# Tuning a nanobody against Arabidopsis THO6

The target is THO complex subunit 6 (THO6) of Arabidopsis thaliana, part of a complex involved in messenger RNA export. The site consists mostly of loops: a stretch rich in proline and glycine that carries a tryptophan, alongside several acidic residues and tyrosines.

Target sequence: MYGDATNWNEDEYRESILKEREIETRTVFRTAWAPPARISNPDAFVVASSDGTLAFHSLNSLVSQSASFGYSKGQDVMVAEPERVVRAHEGPAYDVKFYGEDEDALLLSCGDDGRVRGWKWREFAESDVSLHLKENHLKPLLELINPQHKGPWGALSPMPEINAMSVDPQSGSVFTAAGDSCAYCWDVESGKIKMTFKGHSDYLHTVVSRSSASQILTGSEDGTARIWDCKTGKCVKVIGSQDKKSRLRVSSMALDGSESWLVCGQGKNLALWNLPASECVQTIPIPAHVQDVMFDEKQILTVGAEPLLRRFDLNGALLSQIHCAPCSVFSISLHPAGVVAVGGYGGIVDVISQFGSHLCTFRSSSL

The binder is a 119-residue nanobody that starts as: DVQLVESGGGLVQAGGSLRLSCAASGFTFSRYHMYWGRQAPGKGREWVSGIKYSGSRTYYADSVKGRFTISRDNAKNTLYLQMNNLKPEDTALYYCARWSHGDYEYDYWGQGTQVTVSS

Here is the predicted structure of the unmutated complex.
């Protein structure tokens, strides 16, 4: 998320003011619900933050903490103790995903240090016995390291950051969106790159796998989205404008369950595509820059540089609008039971029921 | 138009210090890794130092590690090189360069500022 040219002036000023308030200056970049053994009750989720940590929280514990939280006019957000915290990255942690669907799943994270790290979710989540154990001693089972490039006259590139991941459950492949304008397909067992997707002219914000077609989709700061054949690594379609004067970054993308509908968050717009028709069927204006999108069945959820979670139908009609505690929201996470977690600026996470009521709002006390 | 303008060079005695500046314009500075290179008289170009777009990581050639410090101020669109304990072999034209997003090359660089270290 770093390098957002359209917001740098205001965000830089606000960050300079907030650098002295360590807890309140964090940003939650991603939340993710842990895989349940079944879709009974949402409980466990993970929070990835700008300080490089991953924090495991239990919704039941959070609700209990919230119920006993004392009233104070000066305190607007509860600080909650996580069940477990690890420092996963040097610099911000940008994304988390689960590899697998049960308690044997791997918890994957990626970040500014150009690495993907993975833990067995069972080991990460069973923290009660290890309350006295040092969290710094929980070592990742898996580490994928972005390539560092050589340039002219002996120059070494910085390690490219990893801004987003996608896991294809059918192939078991992990895809990364990198700061070197490439996406990568990884062989998780060997830790080696299987395929490189090169063609964007600026860094990538997002990657989405399209299992039904053996494709991935990438969204870039260069103002385009691209569709790639996973078997050849070749770009099969470019969506959007590459004109530098009018380019708007593609910050987020999502496919619906059929993988026929694509929504792109681009600047202050949602662009809805029907992929079989290769047609943009709708553009929905949003008052603030879009920062995350997802589908809930045939409905579109979106958050952005404002304290709102919005829901639209495929025709662009606004179905609901819920106030969120973070003033700028970077992540939507939807549990199959309909519970939504959002996270963003100030280190704040807001958990919203399937009926739109707030279940809890908190900051993690990690580190 | 992309512009990179170096300043702060000059004549200095061995063991002395200089601070170079590179003023950037015509692009969103905070989105690019930035580099210092140099070219000594009669020699090829040499990479000196690099810094990530955020400033969070810095990189140095072995010949300058511990003596030079690269930094950036994204609010002022300025890149810096603090050079301490200068040696005669540091005499060179120093230039800043922008690292390409799509290729592993510099895509723009400045005219340079001369640094001369006398023995």
């Amino acid at each position: 998320m770093y390098g957002d040219a359209t917001n740098w002036n205001e965000d830089e000023y606000r960050e300079s003011i907030l650098k002295e308030r360590e807890i309140e200056t964090r940003t939650v970049f991603r939340t993710a619900w842990a895989p349940p053994a079944r879709i009974s009750n949402p409980d466990a989720f993970v929070v990835a933050s700008s300080d490089g940590t991953l924090a495991f929280h239990s919704l039941n514990s959070l609700v209990s903490q919230s119920a006993s939280f004392g009233y104070s006019k000066g305190q607007d957000v509860m600080v909650a103790e996580p069940e477990r915290v690890v420092r996963a990255h040097e610099g911000p942690a940008y994304d988390v995903k689960f590899y697998g669907e049960d308690e044997d799943a791997l918890l994957l994270s990626c970040g500014d240090d150009g690495r993907v790290r993975g833990w067995k979710w069972r080991e990460f989540a069973e923290s009660d016995v290890s309350l006295h154990l040092k969290e710094n001693h929980l070592k990742p089972l898996l580490e994928l390291i972005n390539p560092q490039h050589k340039g002219p006259w002996g120059a070494l590139s910085p390690m490219p950051e990893i801004n987003a991941m996608s896991v294809d459950p059918q192939s078991g492949s992990v895809f990364t969106a990198a700061g070197d304008s490439c996406a990568y397909c990884w062989d998780v067992e060997s830790g080696k790159i299987k395929m490189t997707f090169k063609g964007h002219s600026d860094y990538l914000h997002t990657v989405v796998s399209r299992s039904s077609a053996s494709q991935i989709l990438t969204g870039s700061e260069d103002g385009t989205a691209r569709i790639w054949d996973c078997k050849t690594g070749k770009c099969v379609k470019v969506i959007g404008s590459q004109d530098k004067k009018s380019r708007l970054r593609v910050s987020s993308m999502a496919l619906d369950g059929s993988e026929s509908w694509l929504v792109c968050g681009q600047g202050k717009n949602l662009a809805l595509w029907n992929l079989p028709a290769s047609e943009c069927v709708q553009t929905i204006p949003i008052p603030a820059h879009v920062q995350d999108v997802m589908f809930d069945e045939k409905q579109i959820l979106t958050v952005g540089a404002e304290p709102l979670l919005r829901r639209f139908d495929l025709n662009g009609a606004l179905l609901s609008q819920i106030h969120c505690a973070p003033c700028s929201v970077f992540s939507i996470s939807l549990h199959p039971a309909g519970v939504v977690a959002v996270g963003g600026y100030g280190g704040i996470v807001d958990v919203i029921s399937q009926f739109g009521s707030h279940l809890c709002t908190f900051r993690s006390s990690s580190l | 138009d992309v512009q990179l303008v170096e300043s702060g060079g000059g004549l200095v005695q061995a063991g002395g210090s200089l601070r170079l500046s590179c003023a950037a314009s015509g692009f969103t500075f905070s989105r690019y890794h930035m580099y210092w290179g140099r070219q000594a008289p009669g020699k090829g170009r040499e990479w000196v130092s690099g810094i990530k777009y955020s400033g969070s990581r810095t990189y140095y050639a072995d010949s300058v590690k511990g003596r030079f410090t690269i930094s950036r101020d994204n609010a002022k669109n300025t890149l810096y090189l603090q050079m301490n304990n200068l040696k005669p072999e540091d005499t060179a034209l120093y230039y800043c360069a922008r690292w390409s997003h799509g290729d592993y090359e510099y895509d723009y660089w400045g005219q340079g500022t001369q640094v001369t270290v006398s023995s």

All structures here are predictions, and computation rather than experiment decides whether a change strengthens, weakens or maintains binding. Numbering is sequential along each chain and follows no antibody scheme. Each variant is built on and compared with the baseline, the best design so far.

## CDR3 and the target's tryptophan loop

The first variant is D103Y/Y106F, both in CDR3. Binder Asp103 only grazes target Lys198, while binder Tyr106 rests against target Pro152 and Trp153. Predicted affinity increases, and this becomes the baseline.

Phe106 keeps both partners, and Tyr103 has no lasting contact. Binder Ala97 and Trp109 now also meet target Trp153. Removing the hydroxyl may suit this nonpolar cluster, although neither change is tested alone.

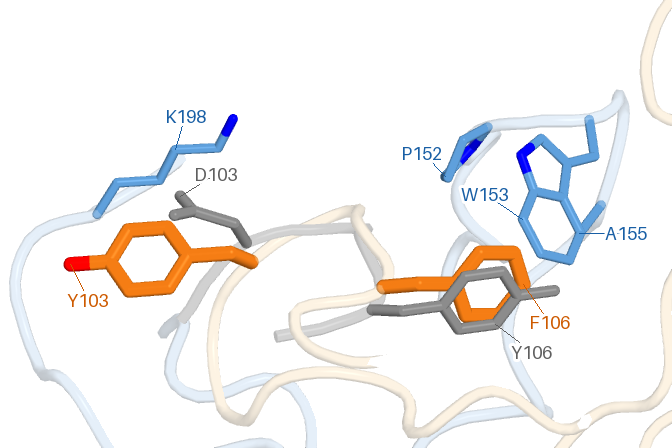
D103Y/Y106F, with old side chains in gray, new ones in orange, and target Pro152, Trp153, Ala155 and Lys198 in blue. Throughout, dashed lines are the polar contacts of just the one model drawn; the description keeps to bonds found in a majority of the models.

## CDR3 beside target Asp202

G26E/H101K changes Gly26 in CDR1, which has no steady partner, and His101 in CDR3, which lies against target Asp202 and hydrogen-bonds to it. The variant ranks about level with the baseline and is set aside. Lys101 forms a salt bridge with Asp202, and Glu26 stays clear of the target. Trading one polar interaction for another may bring little net gain.

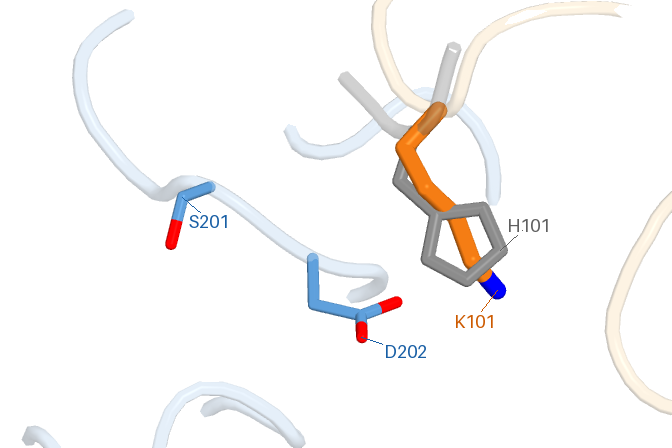
H101K beside target Ser201 and Asp202.

R57H/H101R replaces the same histidine along with CDR2's Arg57, which in this baseline only brushes target Glu90. Predicted affinity is essentially unchanged, so the baseline stays. His57 is just as loosely engaged. Arg101 makes a salt bridge with target Asp202 and a hydrogen bond with Tyr203, but the cost of stripping water from charged groups may offset them.

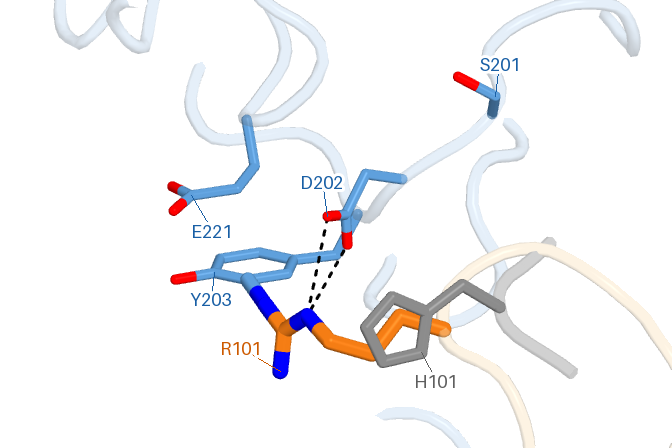
H101R with target Asp202, Tyr203 and Glu221.

H101R alone isolates the replacement of the histidine bonded to target Asp202. It too scores about the same and is not kept. Arg101 again pairs with Asp202 and lies against target Tyr203, suggesting that these contacts are worth roughly what the histidine provides.

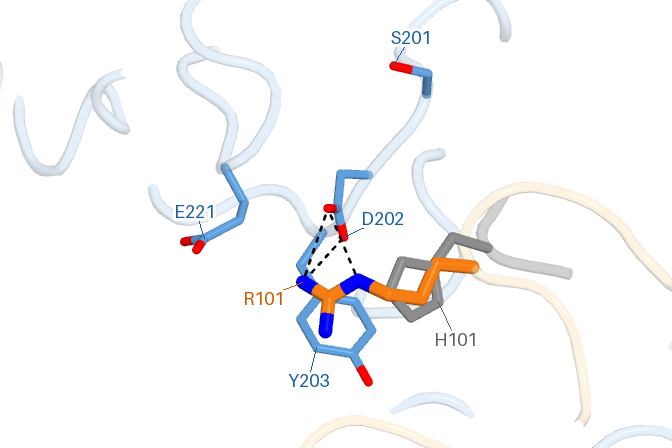
H101R near target Ser201, Asp202, Tyr203 and Glu221.

H101K makes the equivalent test, with lysine replacing the histidine at target Asp202. This variant scores below the baseline and is dropped. The salt bridge forms, but binder Tyr95 and Trp109 lose contact with target Trp153. That loss may contribute, and charge pairing evidently does not guarantee a gain.

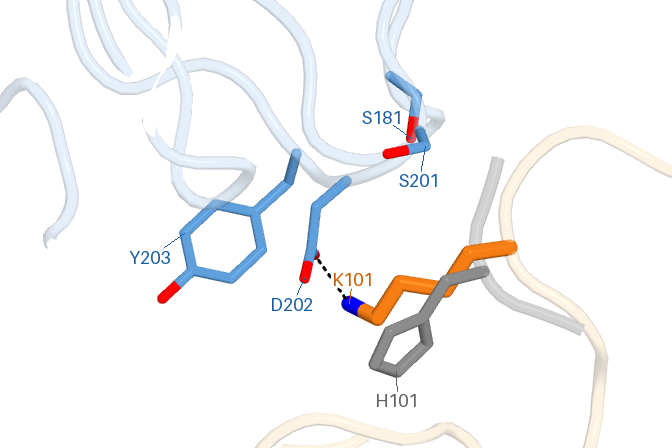
H101K among target Ser181, Asp202 and Tyr203.

H101K/E105T combines that swap with a change to CDR3's Glu105, which leans on target Pro152. The ranking hardly moves, and the baseline is retained. Lys101 pairs with target Asp202, and Thr105 still touches Pro152. Since lysine alone ranks worse, threonine seems to compensate, perhaps because a small neutral group suits proline better than a carboxylate does.

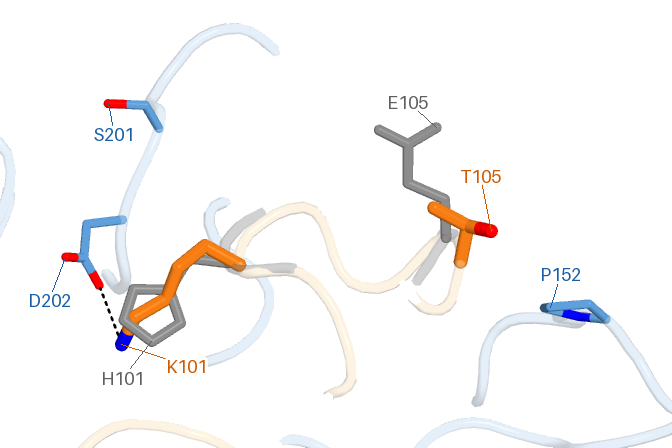
H101K/E105T with target Pro152, Ser201 and Asp202.

G26E/H101K/E105T replaces the unengaged Gly26, the histidine at target Asp202 and the glutamate at target Pro152 together. The combination is predicted to stabilize the complex and becomes the baseline.

Lys101 makes its usual salt bridge, Thr105 only skims Pro152, and Glu26 finds no partner, so the contacts do not explain the gain. G26E and E105T each appear to offset the lysine's penalty, and their effects may add up.

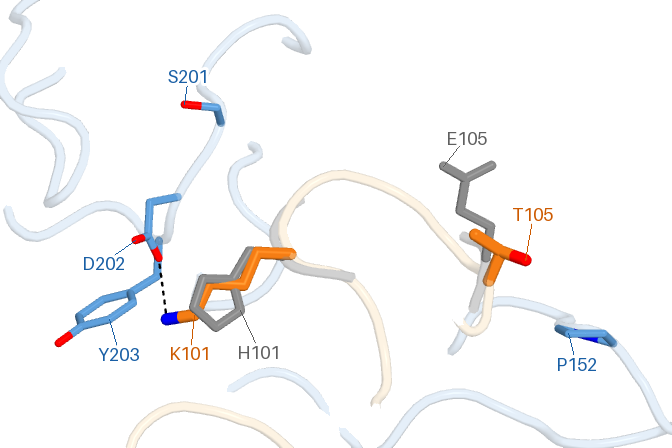
H101K/E105T beside target Pro152, Asp202 and Tyr203.

## The CDRs along the acidic patches

R31K/R57H/K101R alters all three CDRs. In CDR1, Arg31 forms a salt bridge with target Glu221 but sits near the like-charged target Arg249. Binder Arg57 now holds target Glu90 through a salt bridge and a hydrogen bond to its backbone, and it touches Asp113. Binder Lys101 pairs with target Asp202.

Predicted affinity holds steady, and the changes are not kept. Lys31 and Arg101 preserve their positions' salt bridges, while His57 settles against target Asp112. New hydrogen bonds from binder Lys52 and Ser56 may balance the lost hold on Glu90.

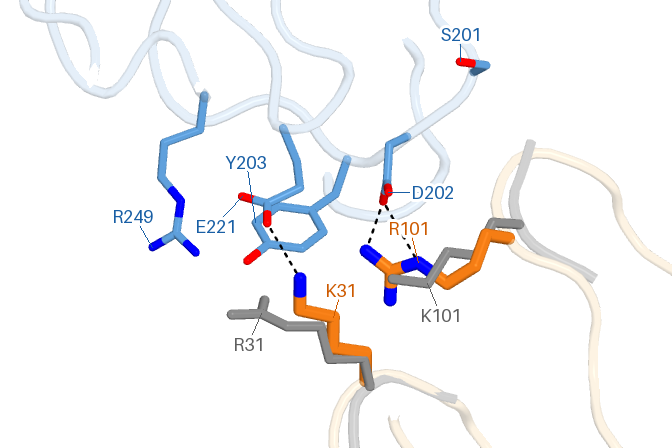
R31K/K101R with target Asp202, Tyr203, Glu221 and Arg249.

S30D/S54R/R57H/K101R again replaces the residues paired with target Glu90 and Asp202, and also changes two serines without steady contacts, in CDR1 and CDR2. It scores on a par with the baseline, which stands. Arg54 reaches target Pro92 and hydrogen-bonds to Tyr94, while Asp30 remains unengaged. Binder positions 31 and 57 lose their salt bridges, so gains and losses may cancel.

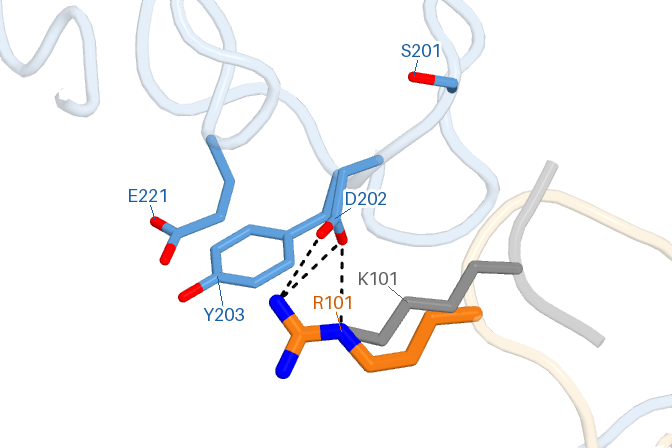
K101R near target Asp202, Tyr203 and Glu221.

R31K/S54R/R57H/K101R leaves binder Ser30 alone and instead changes Arg31, the partner of target Glu221. Again the ranking is about equal, and nothing is carried forward. Lys31 pairs with target Glu10, and Arg54 contacts target Asn9, Lys19, Pro92 and Tyr94. The added contacts near the target's N-terminus apparently bring little net benefit.

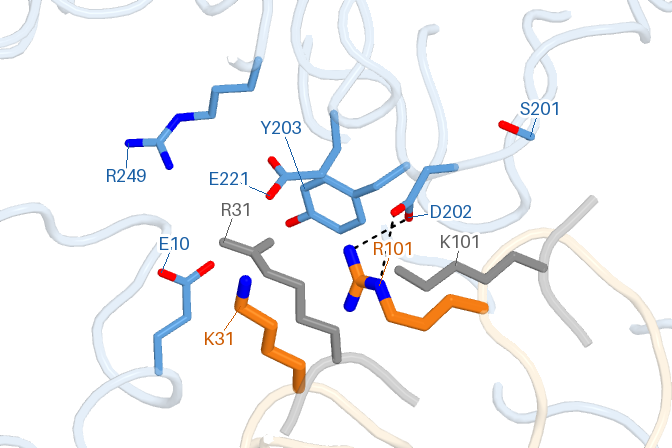
R31K/K101R with target Glu10, Asp202, Glu221 and Arg249.

R31K/K101R simply exchanges the basic residues facing target Glu221 and Asp202. Predicted affinity decreases, and the variant is discarded. Arg101 keeps the Asp202 bridge and touches target Tyr203, but Lys31 has no steady partner, and binder Arg57 loses its bridge to target Glu90. Those losses may explain the drop, although the same two changes are tolerated in other combinations.

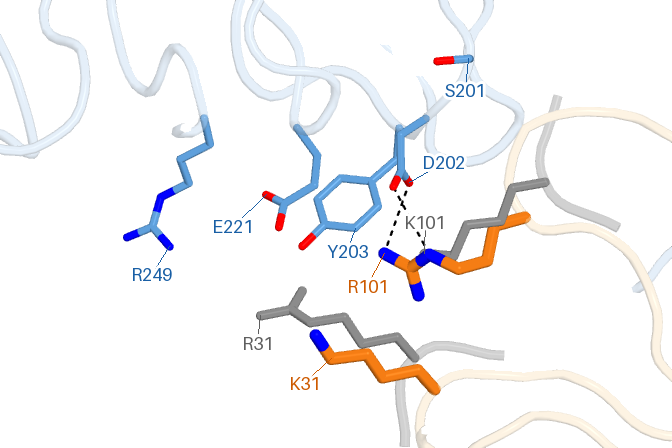
R31K/K101R beside target Asp202, Tyr203, Glu221 and Arg249.

S54R/R57H/K101R/Y103D changes the binder's unengaged Ser54 and Tyr103, together with the partners of target Glu90 and Asp202. It ranks better and becomes the baseline.

Arg54 lies against target Tyr94 and hydrogen-bonds to it, while His57 rests on target Glu90, Asp112 and Asp113. Arg101 now forms its salt bridge with target Glu161, bonds to the backbone of Gly179 and touches Tyr203, and its own backbone bonds to target Ser181. This network plausibly helps, since arginine paired with Asp202 never accompanies a gain. The restored Asp103 has no steady contact and might influence the loop's shape, but no single change can be credited.

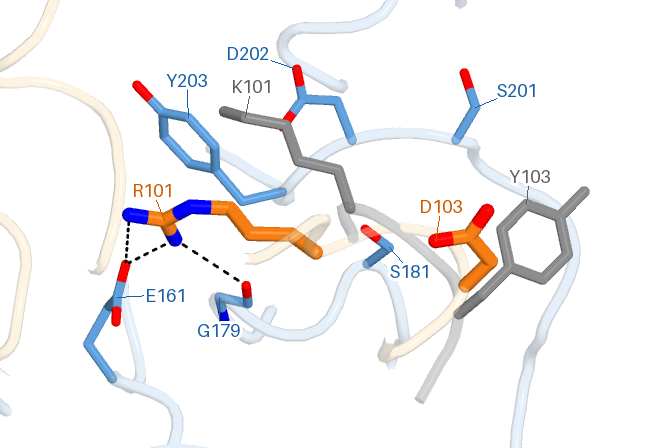
K101R/Y103D with target Glu161, Gly179, Ser181 and Tyr203.

## CDR1 at the edge, CDR2 at the center

E26G/S30D/R31K is confined to CDR1, where Glu26 and Ser30 have no steady partners and Arg31 now only brushes target Tyr203. Predicted affinity stays about the same, and the baseline remains. Gly26 and Asp30 are unengaged too. Lys31 pairs with target Glu221, an attraction that nearby target Arg249 may counter.

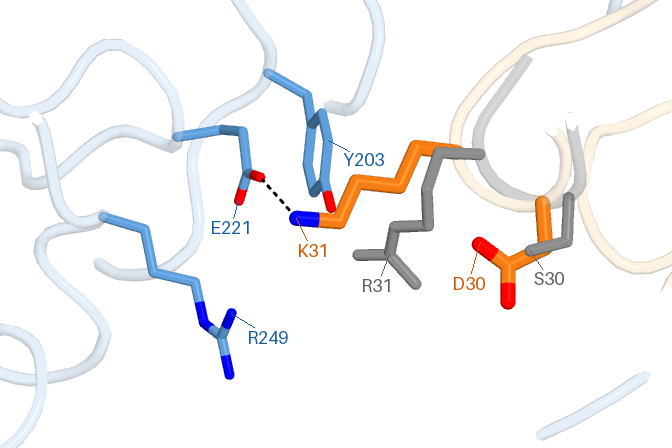
S30D/R31K with target Tyr203, Glu221 and Arg249.

R31K/K52W/Y59L changes the loosely engaged Arg31 and two CDR2 residues. Lys52 forms salt bridges with target Asp112 and Glu161 and hydrogen-bonds to the backbones of Asp112 and Met159. Tyr59 also bonds to the Met159 backbone, and both residues press against target Pro158. The variant scores far below the baseline and is rejected.

Trp52 contacts target Asp112 and Asp113 but cannot form salt bridges, Leu59 makes only glancing contacts, and Lys31 has no steady partner. Binder Tyr53 and Arg54 also lose their hydrogen bonds to target Tyr94. Disruption of the CDR2 network is the likely cause, though the changes are not tested separately.

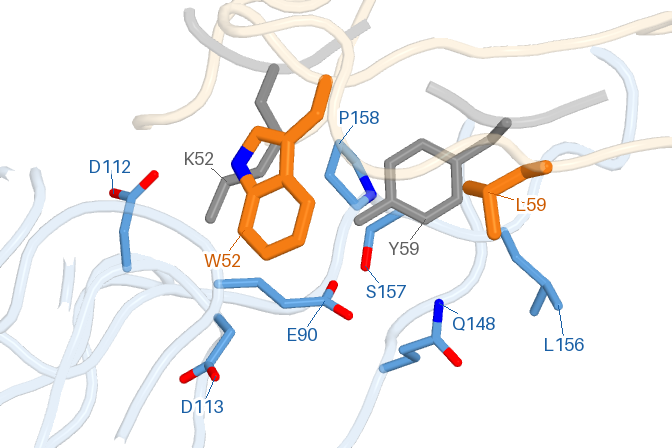
K52W/Y59L with target Asp112, Asp113, Leu156 and Pro158.

## The interface as a whole

The best design carries G26E/S54R/R57H/H101R/E105T/Y106F relative to the start. It ranks far better than the starting nanobody, with moderate confidence in its predicted interface.

Its sequence is: DVQLVESGGGLVQAGGSLRLSCAASEFTFSRYHMYWGRQAPGKGREWVSGIKYRGSHTYYADSVKGRFTISRDNAKNTLYLQMNNLKPEDTALYYCARWSRGDYTFDYWGQGTQVTVSS

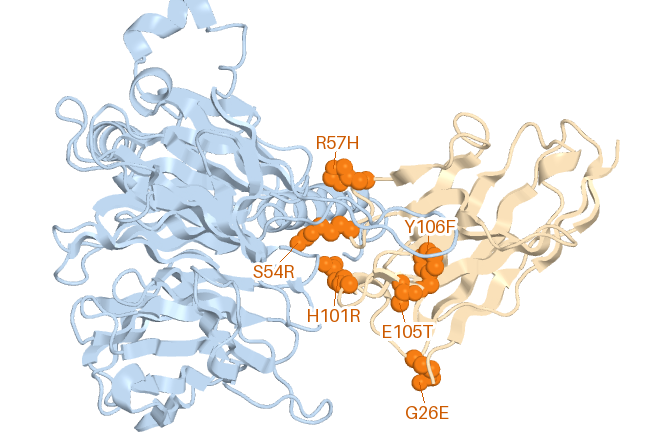
The whole complex, with the target in pale blue, the binder in pale orange and side chains that differ from the start as orange spheres.

The predictions favor a largely aromatic surface around the target loop from Pro152 to Pro158. Binder Trp47, Ala97, Phe106 and Trp109 surround target Trp153, while binder His33, Tyr35, Tyr59 and Trp99 meet target Pro158. Most of these were never varied, so their importance is inferred from contacts.

Along the polar patches, the favored binder has Lys52 between target Asp112 and Glu161, Tyr59 bonded to the target backbone, and Arg101 reaching target Glu161. These work in combination with Arg54 at target Tyr94, His57 against the acidic loops, and a small neutral Thr105 at target Pro152.

The predictions argue against replacing Lys52 and Tyr59 together with hydrophobic residues. They also give little reason to pursue extra CDR1 contacts or a salt bridge to target Asp202 for its own sake.